# Fitting a minibinder to a BrnT family toxin

How can a small protein cover an oily surface that is interspersed with polar and charged groups? Burying nonpolar side chains is generally favorable, but a polar group stripped of water needs a new partner. That is the problem posed by this site on a BrnT family toxin from an unclassified Sphingobium.

Target: MRIEYDPSKRQKTLDARGLDFESIVMMFDRFHLIRTDERKDYGEVRYIMLGLLDERPVICVWTPRGDAIRVISMRIADDDEREIYWRELDRSR

Starting binder, 65 residues: QWISKKQIVEALEDASPEEKKKLLKILKSSKASFKKQAKFYSTFFKAYKKTGNKKVAVKKALKEN

Co-folded model of the target and the binder:
């Protein structure tokens, strides 16, 4: 499976936040939570994943594209999202 | 609503041992399972949106993987 993205946005996110879109593969390997992104009608289904990178909770928005995944955005989780991550991880144990 | 792997496994309360084994293989954390996990979630959420039922959605996603 291939990972797609806007190269300019990938570089900006890496420079500003230290988060590499390619790292979504690692987020799938750790405990993670997923929901659909229903903030607006994007004309496609988008998913919000709350996972872990470098031991910090991270939010990643992605969408399926044929045999690939397109990464839309990636950011450090906020306080409420971090609390959800750790709480649900504890519940999963 | 946030969905975890535990909730997905629990949705198959009456699954056969074969179905449970297949589900656990798909949800296994590894580089090789990345593609299968992404495909599983795509099918699962499509069915879950239509039916509101996790059990139905998991069964559909297993059938199509």
């Amino acid at each position: 499976m291939r990972i797609e993205y806007d190269p300019s946005k990938r570089q900006k996110t890496l420079d500003a936040r230290g988060l590499d879109f390619e790292s979504i593969v690692m987020m799938f390997d750790r405990f993670h939570l997923i929901r659909t992104d229903e903030r607006k009608d994007y004309g496609e289904v988008r998913y919000i994943m709350l996972g872990l990178l470098d031991e910090r909770p991270v939010i990643c928005v992605w969408t399926p594209r044929g045999d690939a995944i397109r990464v839309i955005s990636m950011r450090i989780a906020d306080d409420d999202e971090r609390e959800i991550y750790w709480r649900e991880l504890d519940r999963s144990r | 609503q946030w969905i975890s792997k535990k909730q997905i496994v629990e949705a198959l309360e009456d699954a056969s041992p074969e179905e449970k084994k297949k589900l656990l293989k798909i949800l296994k954390s590894s580089k090789a399972s990345f593609k299968k996990q992404a495909k599983f979630y795509s099918t699962f959420f499509k069915a879950y949106k239509k039916t509101g039922n996790k059990k139905v959605a998991v069964k559909k996603a297993l059938k199509e993987n």

All structures and binding outcomes here are computed predictions, not measurements. Each variant is built from, and compared with, the best design so far, called the reference.

## Y to W at position 41

Binder Y41, in helix 3, lies against target F28, H32 and I34 and hydrogen-bonds to H32. Does W here damage the interface?

Prediction: No, binding likely holds, and the reference stays. W41 touches only I34, so its larger ring may compensate for the lost contacts.

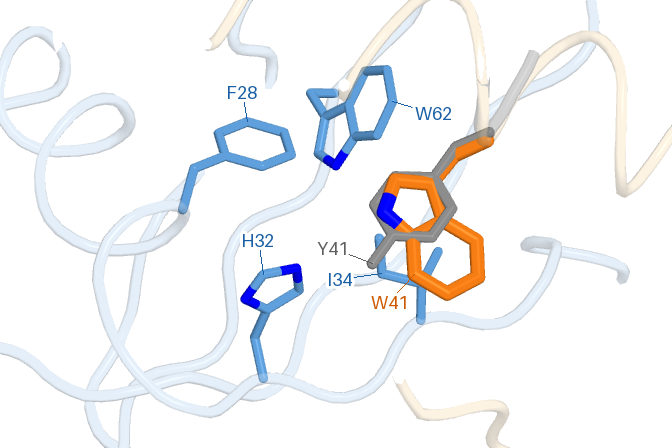
Y to W at position 41 near target F28, H32, I34 and W62, with the old side chain gray, the new orange and the target's residues blue. Here and below, any dashes link polar atoms that lie close in one sampled model; the discussion ignores those that don't recur across predictions.

## F to Q at position 45

Binder F45 rests on target I34, R35, T36 and Y47. How does Q change affinity?

Prediction: It probably lowers it. The variant has no reliable pose. A flexible amide is presumably a poor substitute for a flat, nonpolar ring on these strands.

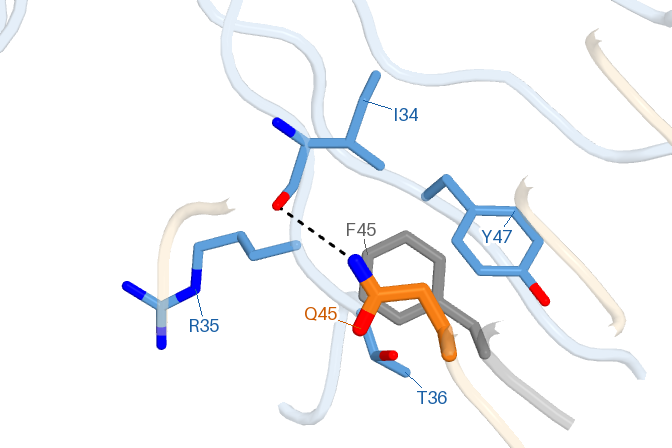
F to Q at position 45, with target I34, R35, T36 and Y47.

## W to Q at position 2

From a loop, binder W2 contacts target L33, I34, R35, I48, L50, I59 and I84. Can Q be regarded as beneficial?

Prediction: No, it is likely very detrimental. The binder's placement becomes uncertain, suggesting that the indole anchors it in this largely aliphatic pocket.

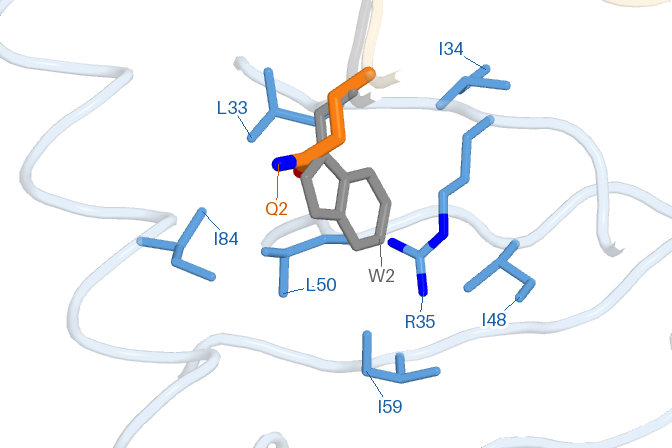
W to Q at position 2, with target L33, I34, R35, I48, L50, I59 and I84.

## A to M at position 11, A to E at position 38

Binder A11 has no stable target contact, while A38 grazes target M1, F28, W62 and I69. True or false: with M11 and E38, the binder falls behind the reference.

Prediction: True, it likely binds far less well. No dependable pose emerges. Burying a carboxylate among nonpolar groups is a plausible cause, but M11 may share the blame.

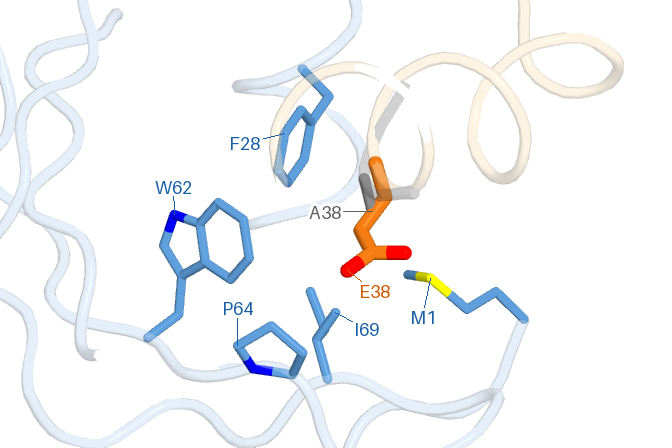
A to E at position 38, with target M1, F28, W62, P64 and I69.

## A to V at position 38

Binder A38 only skims that same nonpolar hollow. Does V loosen the hold?

Prediction: No, the modelled hold becomes firmer, and this variant becomes the reference. V38 nestles against target M1, F28, W62 and P64, apparently filling space that a methyl group leaves empty.

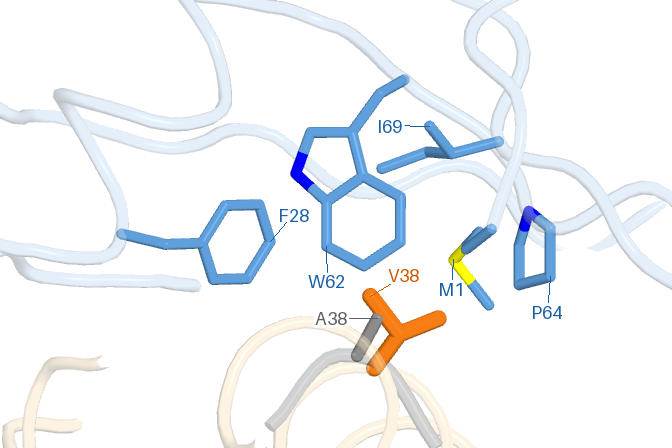
A to V at position 38, with target M1, F28, W62, P64 and I69.

## Y to W at position 41, alongside V38

Binder Y41 still touches target F28, H32 and I34, with a hydrogen bond to H32. Does W damage the interface in this setting?

Prediction: No, it likely benefits binding, and W41 is carried forward. It again touches only I34, but binder Q37 gains a hydrogen bond to the target F28 backbone, and V38 reaches target I69. Perhaps W41 and V38 together seat the helix better: a change's value can depend on its neighbors.

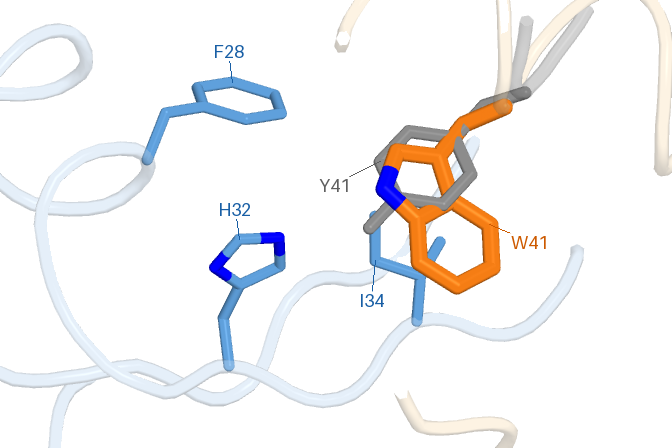
Y to W at position 41, with target F28, H32 and I34.

## Q to T at position 37, W to Y at position 41

Binder Q37 lies on target F28 and hydrogen-bonds to its backbone and to H32; W41 touches I34. How do T37 and Y41 change affinity?

Prediction: They probably lower it sharply. Y41 regains F28 and its H32 bond, and binder K35 pairs with target D67, but T37 has no lasting contact and packing nearby thins. Threonine is probably too short, though undoing W41 may contribute too.

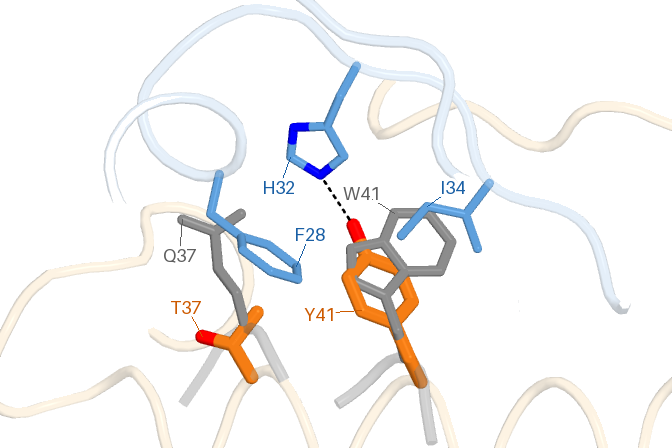
Q to T at position 37 and W to Y at position 41, with target F28, H32 and I34.

## F to Y at position 45

Binder F45 covers target I34, R35, T36 and Y47. Is adding a hydroxyl beneficial?

Prediction: No, it is likely very detrimental. Y45 keeps those neighbors and even hydrogen-bonds to the I34 backbone, so the contacts do not explain the loss. The hydroxyl may be costly to accommodate.

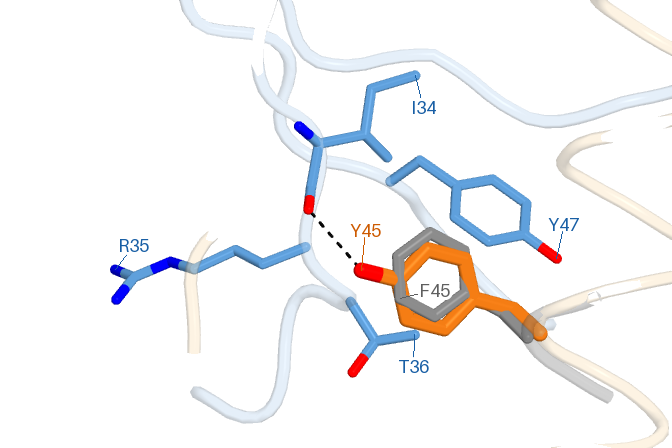
F to Y at position 45, with target I34, R35, T36 and Y47.

## S to Y at positions 29 and 30

In a binder loop, S29 rests against target D29, and S30 just brushes it. True or false: two tyrosines here weaken binding.

Prediction: True, the variant likely binds less well. Neither ring settles on the target, and new contacts from binder K5 and W41 to target H32 do not compensate. The loop may suit smaller residues.

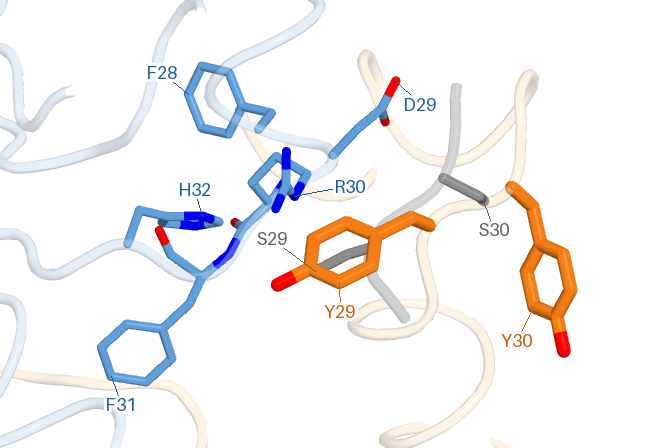
S to Y at positions 29 and 30, with target F28, D29, R30, F31 and H32.

## K to R at position 6, S to G at position 29

Binder K6, in helix 1, hydrogen-bonds to the target R91 backbone and touches S92; binder S29 meets target D29. Do R6 and G29 reduce the hold?

Prediction: No, the modelled hold becomes firmer, and both enter the reference. R6 forms a salt bridge with target E88 and lies along R91 and S92, despite R91's like charge. G29 only grazes F28 and D29, while binder W41 gains a hydrogen bond to H32. The salt bridge or a more pliable loop could be responsible; neither change is tested alone.

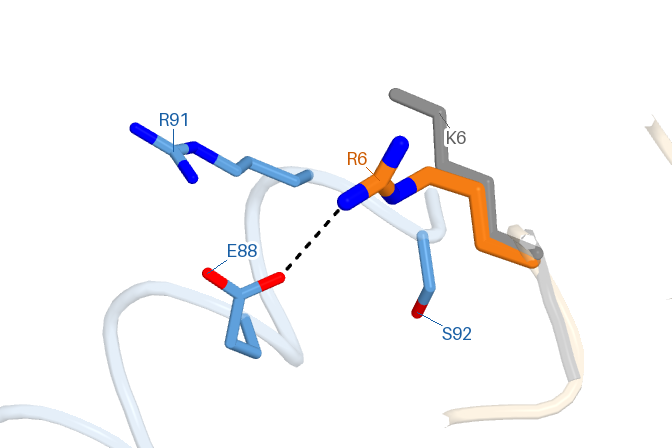
K to R at position 6, with target E88, R91 and S92.

## Q to E at position 37

Binder Q37 hydrogen-bonds to target H32 and the F28 backbone. Does the similarly shaped E damage the interface?

Prediction: Yes, binding likely suffers badly. E37 still touches F28 and bonds to H32, but the backbone bond disappears, as does binder W41's bond to H32. A salt bridge from binder K35 to target D67 is no rescue. The likely reason is that an amide can donate a hydrogen bond to a backbone carbonyl and a carboxylate cannot.

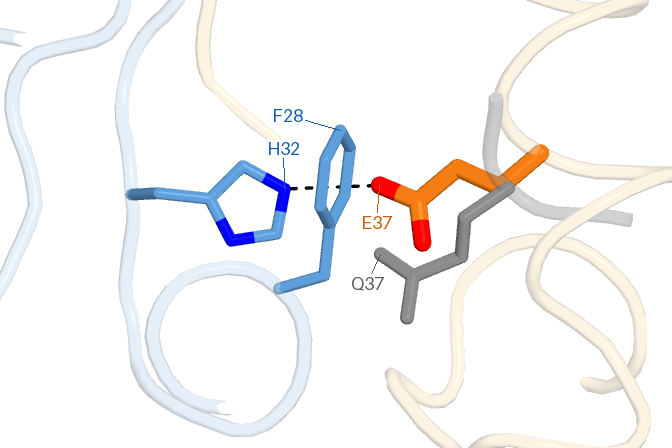
Q to E at position 37, with target F28 and H32.

## F to R at position 34

Binder F34 sits on target M1, I3, V25 and F28. How does R change affinity?

Prediction: It probably leaves it about unchanged, so F34 stays. R34 keeps M1 and V25, hydrogen-bonds to the V25 backbone and forms a salt bridge with D29. These gains seem to offset lost packing and lost backbone bonds from binder S30 and S42.

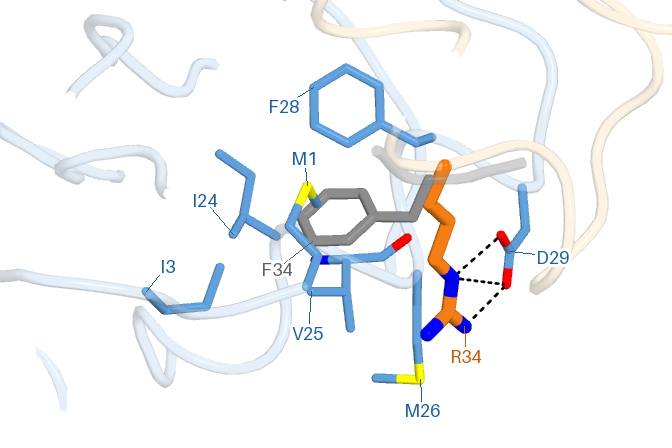
F to R at position 34, with target M1, I3, I24, V25, M26, F28 and D29.

## W to Y at position 41

Binder W41 now touches target I34 and hydrogen-bonds to H32. Is returning to Y beneficial?

Prediction: No, it is likely detrimental. Y41 keeps both and adds packing on F28 and H32, yet binder F34 loses target I3, V38 loses I69, and S42 loses its backbone bond to Y47. Tryptophan seems to help through the fit of the whole helix.

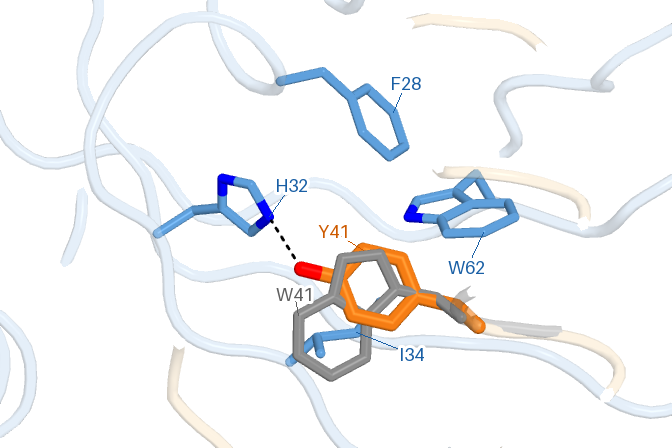
W to Y at position 41, with target F28, H32, I34 and W62.

## K to F at position 31

Binder K31 is in only glancing contact with target D29. True or false: F puts the binder behind the reference.

Prediction: True, it likely binds less well. F31 is just as distant, so contacts offer no explanation. Losing a positive charge near an aspartate might matter.

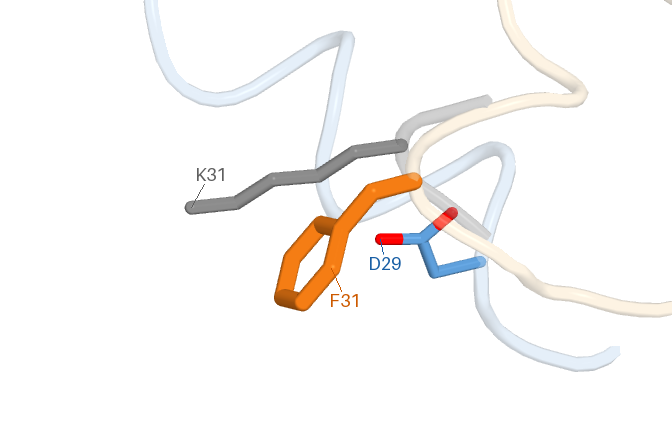
K to F at position 31, with target D29.

## F to Y at position 34, K to L at position 35

Binder F34 contacts target M1, I3, V25 and F28, and K35 leans on M1. Do Y34 and L35 reduce the hold?

Prediction: Yes, the modelled hold is reduced. Y34 gives up I3 and hydrogen-bonds to D29, while L35 lies against acidic D67 instead of M1. Binder Q37, W41 and S42 each lose a hydrogen bond, suggesting a shifted helix, but either change could be the cause.

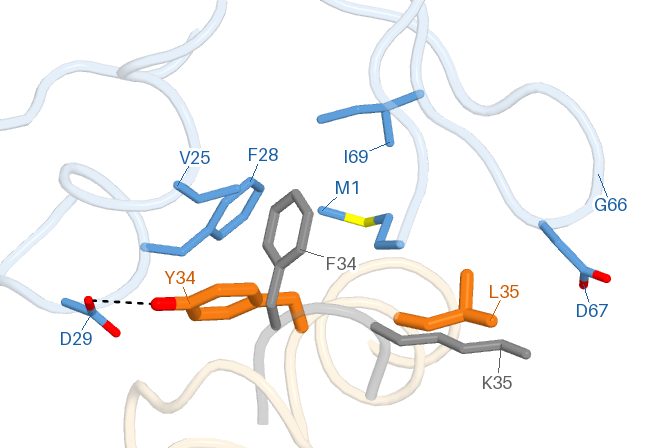
F to Y at position 34 and K to L at position 35, with target M1, V25, F28, D29, G66, D67 and I69.

## Q to R at position 1

Binder Q1 lightly brushes target I34 and R35. Does R damage the interface?

Prediction: No, binding likely holds, and Q1 stays. R1 makes the same faint contacts, so this chain end probably contributes little.

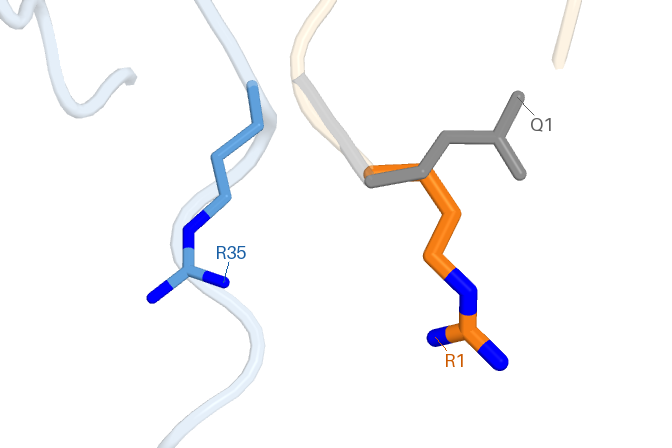
Q to R at position 1, with target R35.

## W to Y at position 41, V to K at position 56

Binder W41 meets target H32 and I34; V56, in helix 4, has no consistent target contact. How do Y41 and K56 change affinity?

Prediction: They probably lower it. K56 finds no partner, and Y41 brings the same gains and losses as it does alone, which could account for the decline.

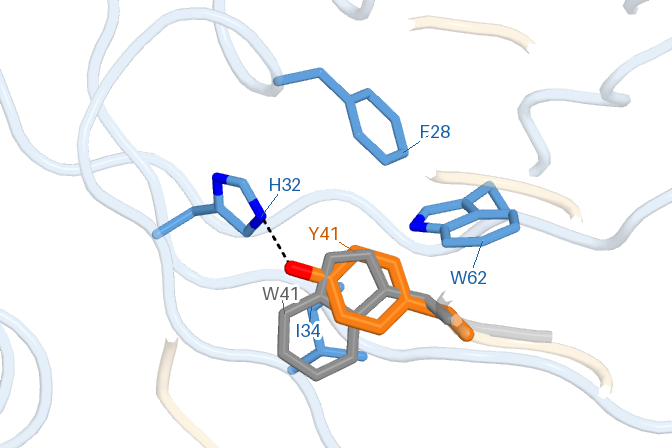
W to Y at position 41, with target F28, H32, I34 and W62.

## What this target wants from a binder

The best design carries R6, G29, V38 and W41 and is predicted to bind far better than the start: QWISKRQIVEALEDASPEEKKKLLKILKGSKASFKKQVKFWSTFFKAYKKTGNKKVAVKKALKEN

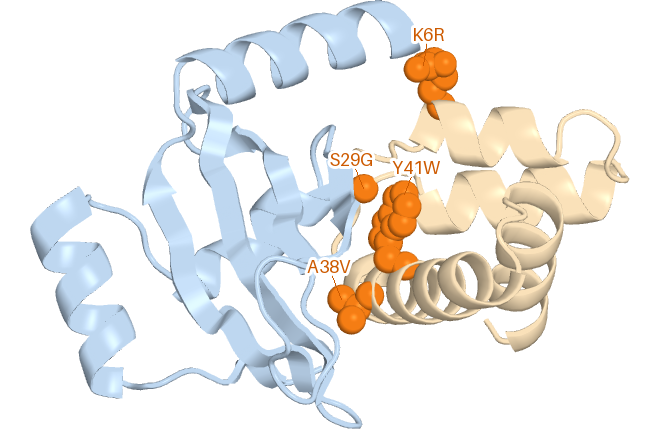
The final complex, with the target pale blue, the binder pale orange and side chains that differ from the start as orange spheres.

The predictions favor two nonpolar anchors on the binder: W2 in the pocket around target I48 and L50, and F45 over target I34 to T36 and Y47. Binder I3 adds a backbone hydrogen bond to target I34.

Along helix 3, they favor a compact hydrophobic residue at position 38, W beside it at 41, and a hydrogen-bond donor at 37 long enough to reach the target F28 backbone. Position 34 accepts either F or R. Toward the edges, R6 near target E88 and G29 in the loop are favored as a pair.

They argue against Q at either anchor, a hydroxyl on F45, a carboxylate at 37 and probably at 38, and aromatic rings around positions 29 to 31. An added hydrogen bond or salt bridge does not by itself improve predicted binding, so judge each change by how the whole interface settles.